# Antibody Fv designs against a Bryobacterales DUF433 domain-containing protein

Target sequence: MADTITNSTVDWTQCELIECVPGKVSGRPVVRGTRIMPDAIAGSYELGESIKELQAGFPTLTEAQIIRLIDFARQHHS

Starting Fv, numbered sequentially along each chain: VH: EVKLDETGGGLVQPGRPMKLSCVASGFTISDHYLNWVRQSPEKGLEWVAQIKTKSRNYETYYSDSVKGRFTISRDDSKSSVYLQMNNLRAEDMGIYYCTSNGGTEYYWGQGTLVTVSA VL: DVVMTQTPLSLPVSLGDQASISCRSSQSLEDELGTSLLHWYLQKPGQSPKLLIYKVSNRASGVPDRFSGSGSGTDFTLKISRVEAEDLGVYFCSQQSYRPLTFGGGTKLEIK

Co-folded model of the target and the binder:
């Protein structure tokens, strides 16, 4: 599957906030206890969403979790 | 060649509707946030509306001056974004640009003129 | 709304001069991660705005290195080290850090 022109695919299996559960979002990485894919968080931030907007759009996530996901994605790209 | 082509502008009477279209070519819009921005001599550049990506459930946002009257939509399979404008007012007059934000790409179309006159 | 104030409104130059344009925001654009979504555009006569600089200091693809952006917090600067005829037009700053997205009023770069 081709990536967007801005980012490489992040390997989320090393992130402590992420689980892959068979039958949940086809086994794709999601934030533990949710159906939220972490690429939606990190990708949206890179498109200019604020932390506040992300928290409002994904109210089950804390600001700290959102920041952690963004930092993790950045560490994988740099 | 990256291109955004707006169409649908023209002369319209106050209170009447108008629909703008914008077609993208040379890039894929599915991972871009899409906006309409208008430009007038009196107010300069003004953001009008935004529609987000599929991963953000295509959420929409509007400036207060157009909320309730304008609707932004997108069709990624047609590489298109639209602006439905209802109950047009004189202050809506200007050149309307569609824009596309891909994080490091901030593309603008050439604009379509909307004139609101009795 | 975040107000973006540009100075000067008009900047007459001779070709080859250095030019400096200021953009000030009514509140800090820096987020919790140190990112400021401050962008610069050039609008040439009869054309739409074109991106020059994104996120304060990053040149867009194809933009010559005589253009540079700097700043933080509320104060931002665009510099052109050697003005060429193709650089003439109106420069806008914009902020994307807060909704609604807002633009500066523009700075016209013109020949003396």
């Amino acid at each position: 599957m081709a990536d967007t022109i801005t980012n490489s695919t992040v390997d989320w299996t090393q992130c402590e906030l992420i689980e892959c559960v068979p039958g949940k979002v086809s086994g794709r990485p999601v934030v533990r206890g949710t159906r939220i894919m972490p690429d939606a968080i990190a990708g949206s931030y890179e498109l200019g969403e604020s932390i506040k907007e992300l928290q409002a759009g994904f109210p089950t996530l804390t600001e700290a979790q959102i920041i952690r996901l963004i930092d993790f994605a950045r560490q994988h790209h740099s | 060649e990256v291109k955004l082509d707006e169409t649908g502008g023209g002369l319209v009477q106050p209170g009447r509707p108008m629909k703008l279209s914008c077609v993208a070519s040379g890039f894929t819009i599915s991972d871009h946030y899409l906006n309409w921005v208008r430009q007038s001599p009196e107010k300069g550049l003004e953001w009008v509306a935004q529609i987000k990506t599929k991963s953000r459930n295509y959420e929409t946002y509007y400036s207060d001056s157009v909320k309730g009257r304008f609707t932004i939509s997108r069709d990624d399979s047609k590489s298109s974004v639209y602006l439905q404008m209802n109950n047009l007012r004189a202050e809506d007059m200007g050149i309307y640009y569609c824009t596309s934000n891909g994080g490091t790409e901030y593309y603008w179309g050439q604009g379509t003129l909307v004139t609101v006159s009795a | 709304d975040v107000v973006m104030t540009q100075t000067p409104l008009s900047l007459p130059v001779s070709l080859g001069d250095q030019a400096s344009i200021s953009c000030r925001s009514s509140q800090s654009l820096e987020d919790e991660l140190g990112t400021s979504l401050l962008h610069w555009y050039l609008q040439k006569p009869g054309q739409s705005p074109k991106l020059l600089i994104y996120k304060v200091s990053n040149r867009a693809s194809g933009v010559p290195d005589r253009f540079s952006g700097s700043g933080s917090g509320t104060d931002f600067t665009l510099k052109i080290s050697r003005v060429e005829a193709e650089d003439l037009g109106v420069y806008f700053c914009s902020q994307q850090s807060y909704r609604p997205l807002t633009f500066g009023g523009g700075t016209k770069l013109e020949i003396k």

The complexes described here were modeled, and every binding outcome is a prediction drawn from them.

## VL L33V, T35V and L37H

In CDR-L1, VL L33 lay against target Y45 and I70, VL T35 hydrogen-bonded to Y45 and R74, and VL L37 touched G48. Swapping all three was predicted to be tolerated, and the starting design remained the current lead. VL V33 also reached target I67, D71 and R74, while VL H37 bonded to Y45, perhaps offsetting the lost threonine bonds.

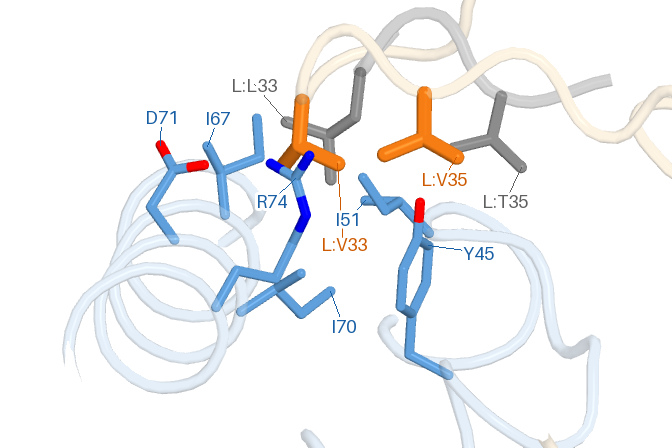
VL L33V and T35V near target Y45, I70 and R74, with old side chains gray, new ones orange and the target blue. In every panel, a dashed line is a polar contact in that particular model; some don't hold up in repeat predictions, and the text doesn't count them.

## VH G103L with VL E32H and L37A

VH G103 in CDR-H3 grazed target E46 and L47, VL E32 rested on I51 and I67 near the like-charged E63, and VL L37 met G48. This candidate underperformed in silico. VH L103 added packing and VL H32 hydrogen-bonded to target E63, but losing the G48 contact and VH N101's bond to the L47 backbone may have cost more.

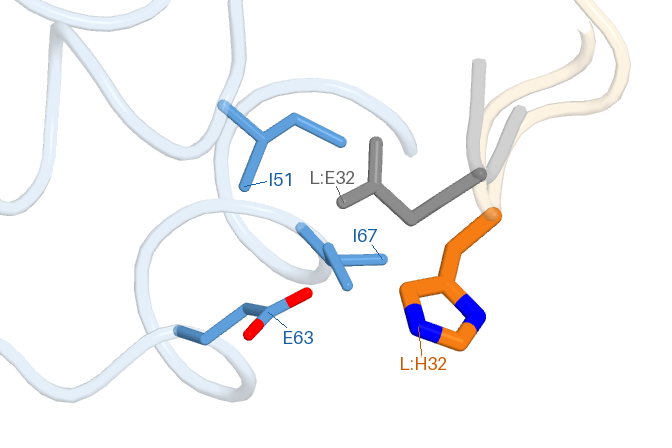
VL E32H beside target I51, E63 and I67.

## VH T53S with VL L33I and R99M

VH T53 brushed target L47, VL L33 contacted Y45 and I70, and VL R99 in CDR-L3 formed a salt bridge with E53. The swaps brought a predicted loss. VL I33 extended to target I51 and I67, but VH S53 and VL M99 made no lasting contact. Removing the charge opposite E53 was the likeliest cause.

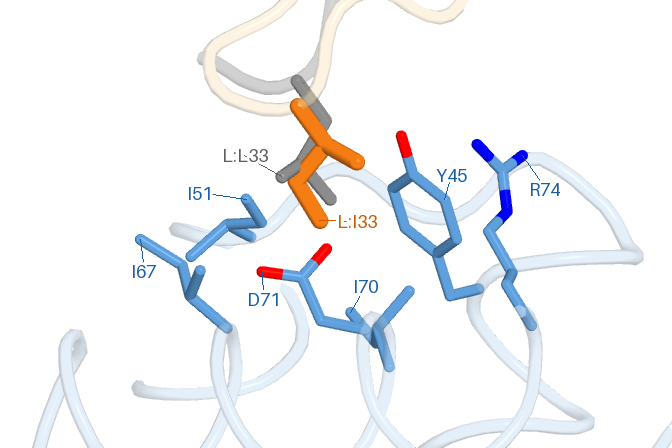
VL L33I among target Y45, I51, I67 and I70.

## VH Y33R with VL D31G and S97A

VH Y33 in CDR-H1 leaned on target L47 and hydrogen-bonded to E49, VL D31 bonded to Y45, and VL S97 skimmed S50. The combination was predicted to be severely damaging. No reliable binding arrangement emerged, so contacts could not explain the result.

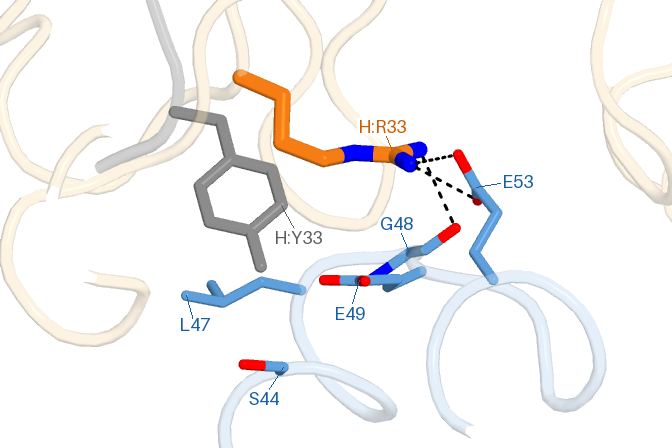
VH Y33R near target L47, E49 and E53.

## VH G103P with VL E32R and T35R

VH G103 scarcely met target E46 and L47, VL E32 sat on I51 and I67 near acidic E63, and VL T35 bonded to Y45 and R74. The candidate outperformed the starting design in silico and became the current lead.

VH P103 packed against target T6 and L47, and VL R32 replaced like-charge proximity with a salt bridge to E63. VL R35 lay along target Y45 and G48, hydrogen-bonding to Y45 and to the Y45 and E49 backbone. Arginine's reach and multiple hydrogen-bond donors probably suited this stretch, although no swap was isolated and VH N101 lost its backbone bond.

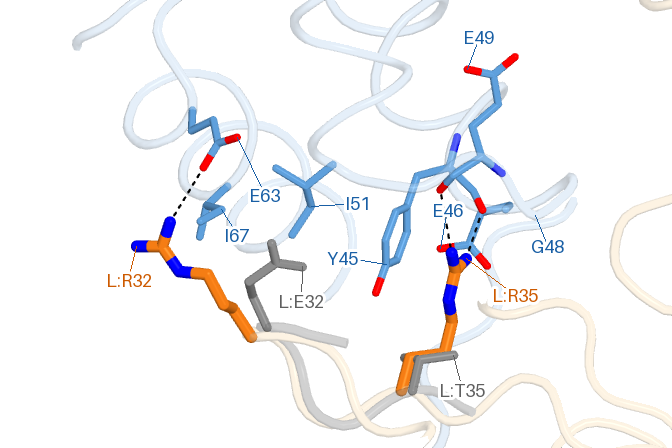
VL T35R and E32R with target Y45, G48, E49 and E63.

## VH K52R, R56Y and N101G

In CDR-H2, VH K52 formed salt bridges with target E49 and E53, while VH R56 paired with E49 and touched F58. VH N101 only brushed target L47. A large predicted loss followed, and the model could not place the binder with confidence. Disturbing both basic residues at this acidic patch was a plausible cause.

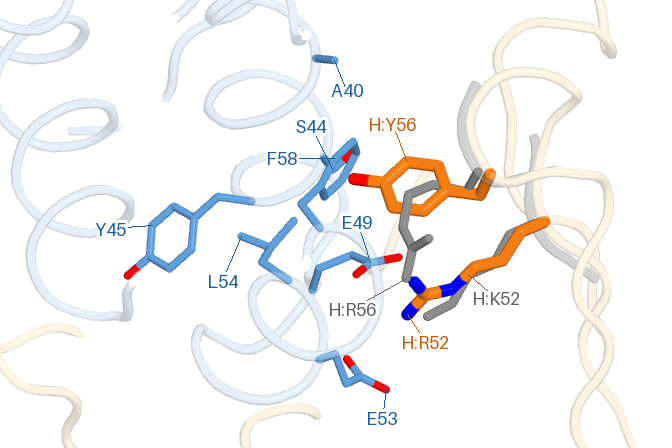
VH R56Y and K52R laid onto the earlier pose, near target E49, E53 and F58.

## VH R56S with VL R35K and L37F

VH R56 engaged target E49 and F58, VL R35 gripped Y45 and the nearby backbone, and VL L37 touched G48. These swaps were expected to reduce affinity sharply. VH S56 bonded to target S44 instead, and VL F37 covered Y45 and G48. VL K35 paired with target E46 but sat near positive R74 and lacked arginine's bonds to Y45 and E49, suggesting that charge alone was insufficient.

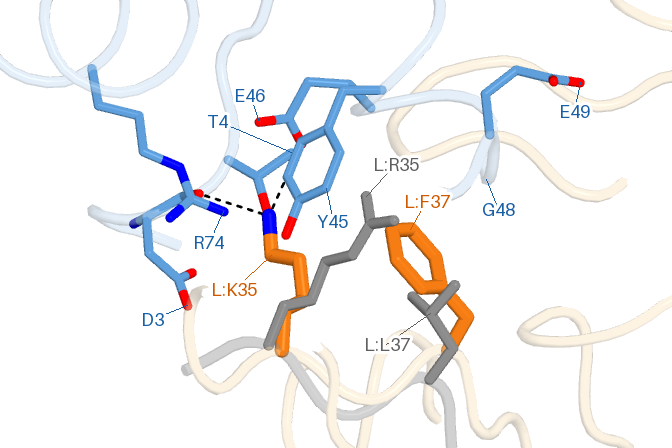
VL R35K and L37F around target Y45, E46, G48 and R74.

## VH D31Y with VL K55Y and Q96L

VH D31 and VL Q96 lay at the fringe of target L47, while VL K55 in CDR-L2 bonded to T4 and paired with E46. The change was predicted to be damaging. VH Y31 reached target D3 and I5, and VL L96 only grazed G48. VL Y55 traded the salt bridge for a bond to the target E46 backbone, possibly a poor exchange.

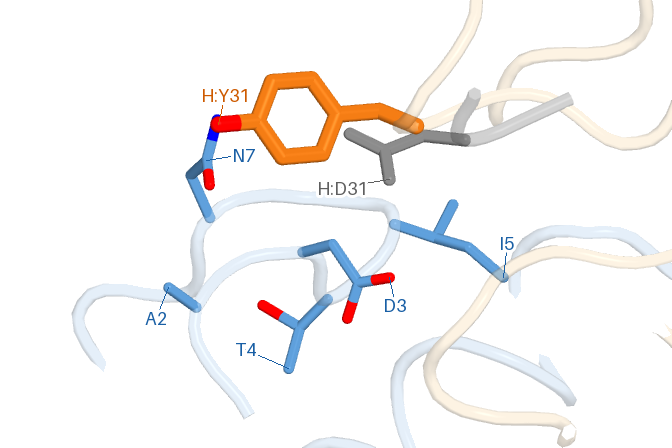
VH D31Y by target D3 and I5.

## VH K52V and T53S with VL R99I

VH K52 bridged target E49 and E53, VH T53 skimmed L47, and VL R99 also paired with E53. In silico, this candidate fell far below the current lead. None of the replacements made substantial contact, and stripping both positive partners from target E53 probably mattered most.

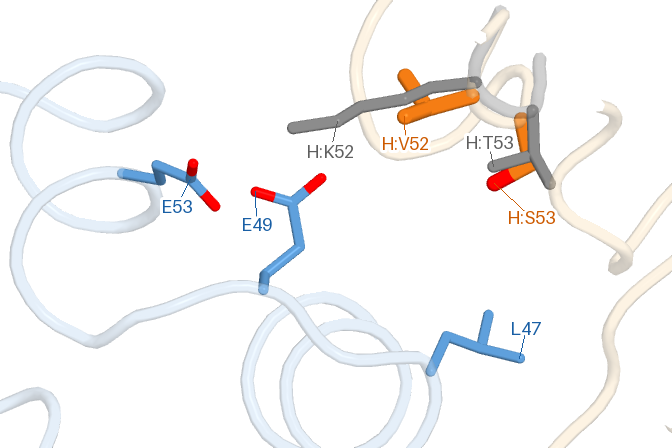
VH K52V and T53S near target L47, E49 and E53.

## VH G102L and P103I with VL L33T

VH G102 brushed target E46 and L47, VH P103 rested on T6 and L47, and VL L33 nestled among Y45, I51, I67 and I70. The result was a predicted loss. VH L102 added little, and VH I103 shifted to target G48. VL T33 hydrogen-bonded to target Y45 and R74, which may not have repaid the lost packing on Y45, I51 and L47.

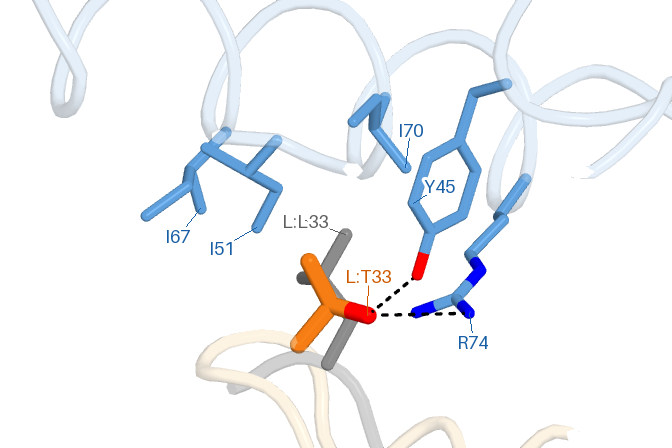
VL L33T amid target Y45, I67, I70 and R74.

## VH P103G with VL R32E and R35N

VH P103 touched target T6 and L47, VL R32 paired with E63, and VL R35 held the Y45 and E49 backbone. Restoring the first two starting residues while introducing asparagine underperformed in silico. VH G103 lost its packing, VL E32 again faced a like charge, and VL N35 kept only a bond to target Y45. Each could have contributed.

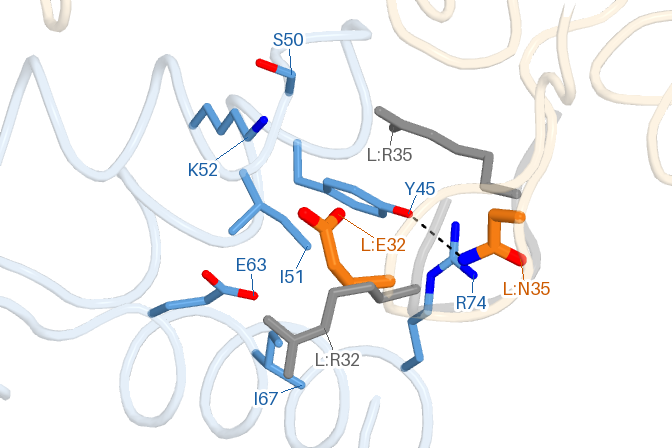
VL R35N and R32E near target Y45, I51 and E63.

## VH K52Y and N101L with VL L33P

VH K52 paired with target E49 and E53, VH N101 grazed L47, and VL L33 covered the hydrophobic patch around Y45 and I70. Affinity was expected to drop steeply. VH Y52 touched target E49 without a salt bridge, VH L101 stayed peripheral, and VL P33 lost contact. Proline may also have reshaped CDR-L1, since VL R32 switched from target E63 to D71.

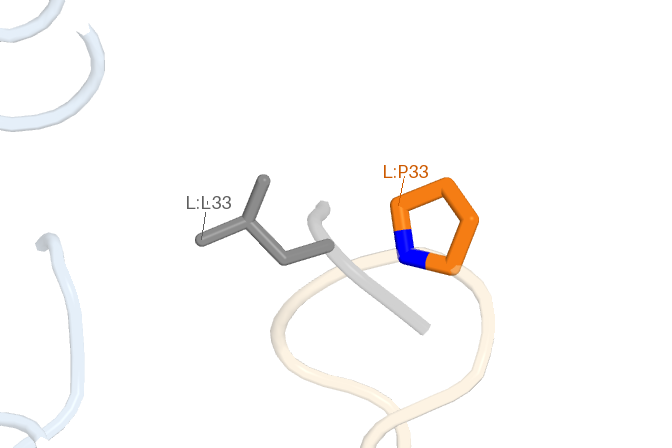
VL L33P, with the old binder laid onto the new pose and no target residue close enough to draw.

## VH K52G and N57G with VL R35N

VH K52 held target E49 and E53, VH N57 had no consistent partner, and VL R35 bonded along the Y45 and E49 backbone. The candidate was predicted to be highly damaging. Neither glycine engaged the target, and VL N35 bonded to Y45 and R74 instead. The deficit exceeded that of the earlier VL R35N candidate, again pointing toward VH K52.

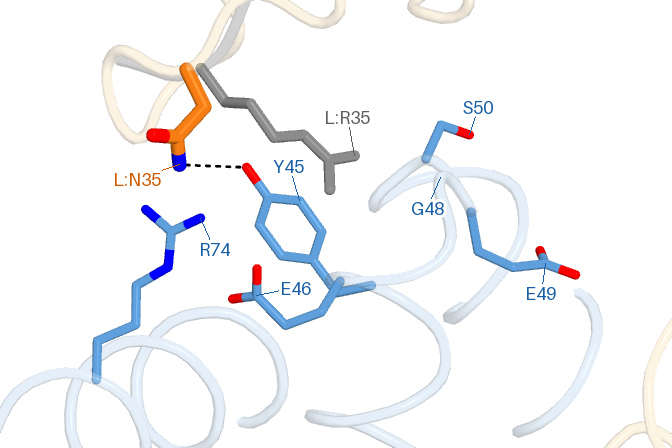
VL R35N with target Y45, E49 and R74.

## VH D31A and Y33L with VL L33Y

VH D31 brushed target L47, VH Y33 contacted L47 and bonded to E49, and VL L33 sat among Y45, I51, I67 and I70. The swaps gave a predicted gain, making this the current lead.

VH A31 stayed marginal, and VH L33 kept only the target L47 contact. VL Y33 lay against target Y45, I70, D71 and R74 and hydrogen-bonded to D71, so its ring and hydroxyl plausibly suited this partly polar surface. VH S55 gained contact with target A40, while VL R32 lost its E63 salt bridge. No swap could be credited alone.

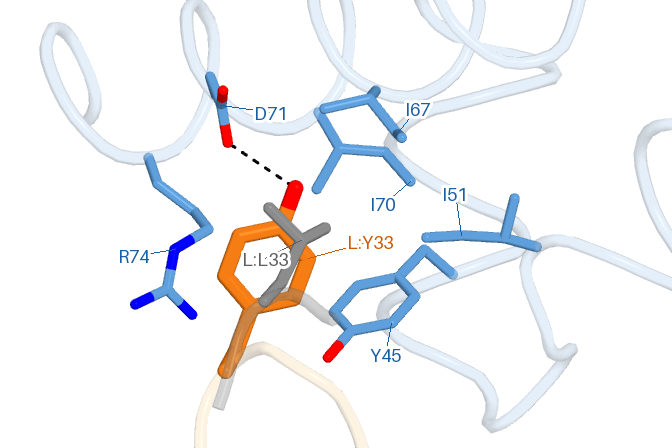
VL L33Y against target Y45, I70, D71 and R74.

## VL D31W, Y33F and L37I

VL D31 hydrogen-bonded to target Y45, VL Y33 bonded to D71, and VL L37 touched G48. This candidate underperformed badly in silico and yielded no dependable pose. The swaps removed both hydrogen-bonding groups and added bulk at VL 31, but the cause remained unresolved.

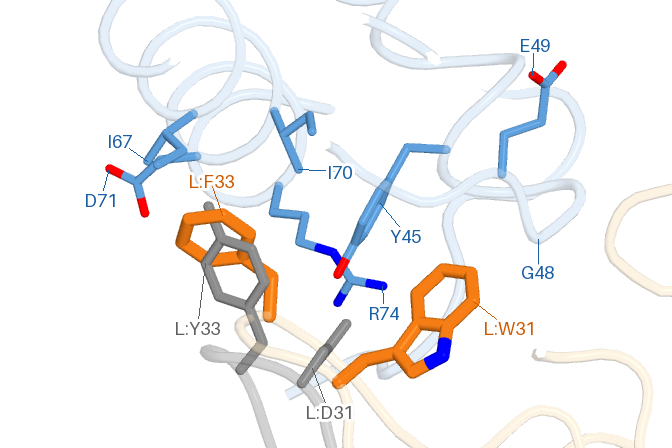
VL Y33F and D31W near target Y45, I70 and D71.

## Final design

The best design carried VH D31A, Y33L and G103P with VL E32R, L33Y and T35R. It far outperformed the start in silico, with a confidently modeled interface.

Final sequence: VH: EVKLDETGGGLVQPGRPMKLSCVASGFTISAHLLNWVRQSPEKGLEWVAQIKTKSRNYETYYSDSVKGRFTISRDDSKSSVYLQMNNLRAEDMGIYYCTSNGPTEYYWGQGTLVTVSA VL: DVVMTQTPLSLPVSLGDQASISCRSSQSLEDRYGRSLLHWYLQKPGQSPKLLIYKVSNRASGVPDRFSGSGSGTDFTLKISRVEAEDLGVYFCSQQSYRPLTFGGGTKLEIK

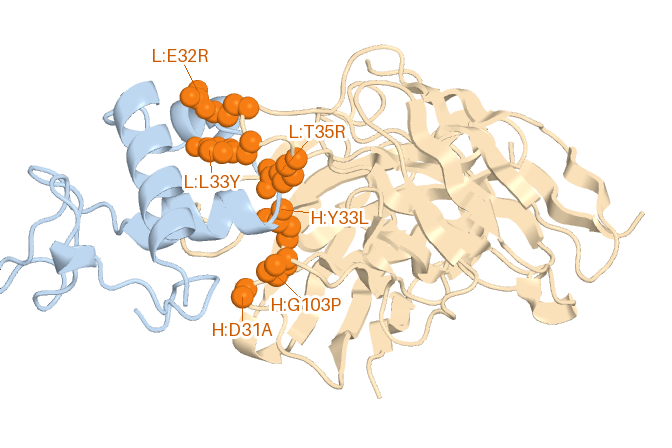
The final complex, with the target pale blue, the binder pale orange and changed side chains as orange spheres.

## What the predictions favored

Acidic target E49 and E53 called for positive partners: lysine at VH 52 and arginine at VH 56 and VL 99. Every candidate altering these fared worse, including one with VH K52R, though always alongside other swaps.

Around target Y45, the models favored arginine at VL 35 for backbone hydrogen bonds, aspartate at VL 31 as a hydrogen-bond partner, and tyrosine at VL 33 to span I70 and D71. Hydrophobic VH L33, VH P103 and VL L37 covered target L47 and G48. Arginine at VL 32 packed on target I51 and I67, although its E63 salt bridge appeared dispensable.

The predictions argued against neutralizing the basic residues facing target E49 and E53, placing an acid near E63, replacing VL R35 with lysine or asparagine, or putting proline at VL 33.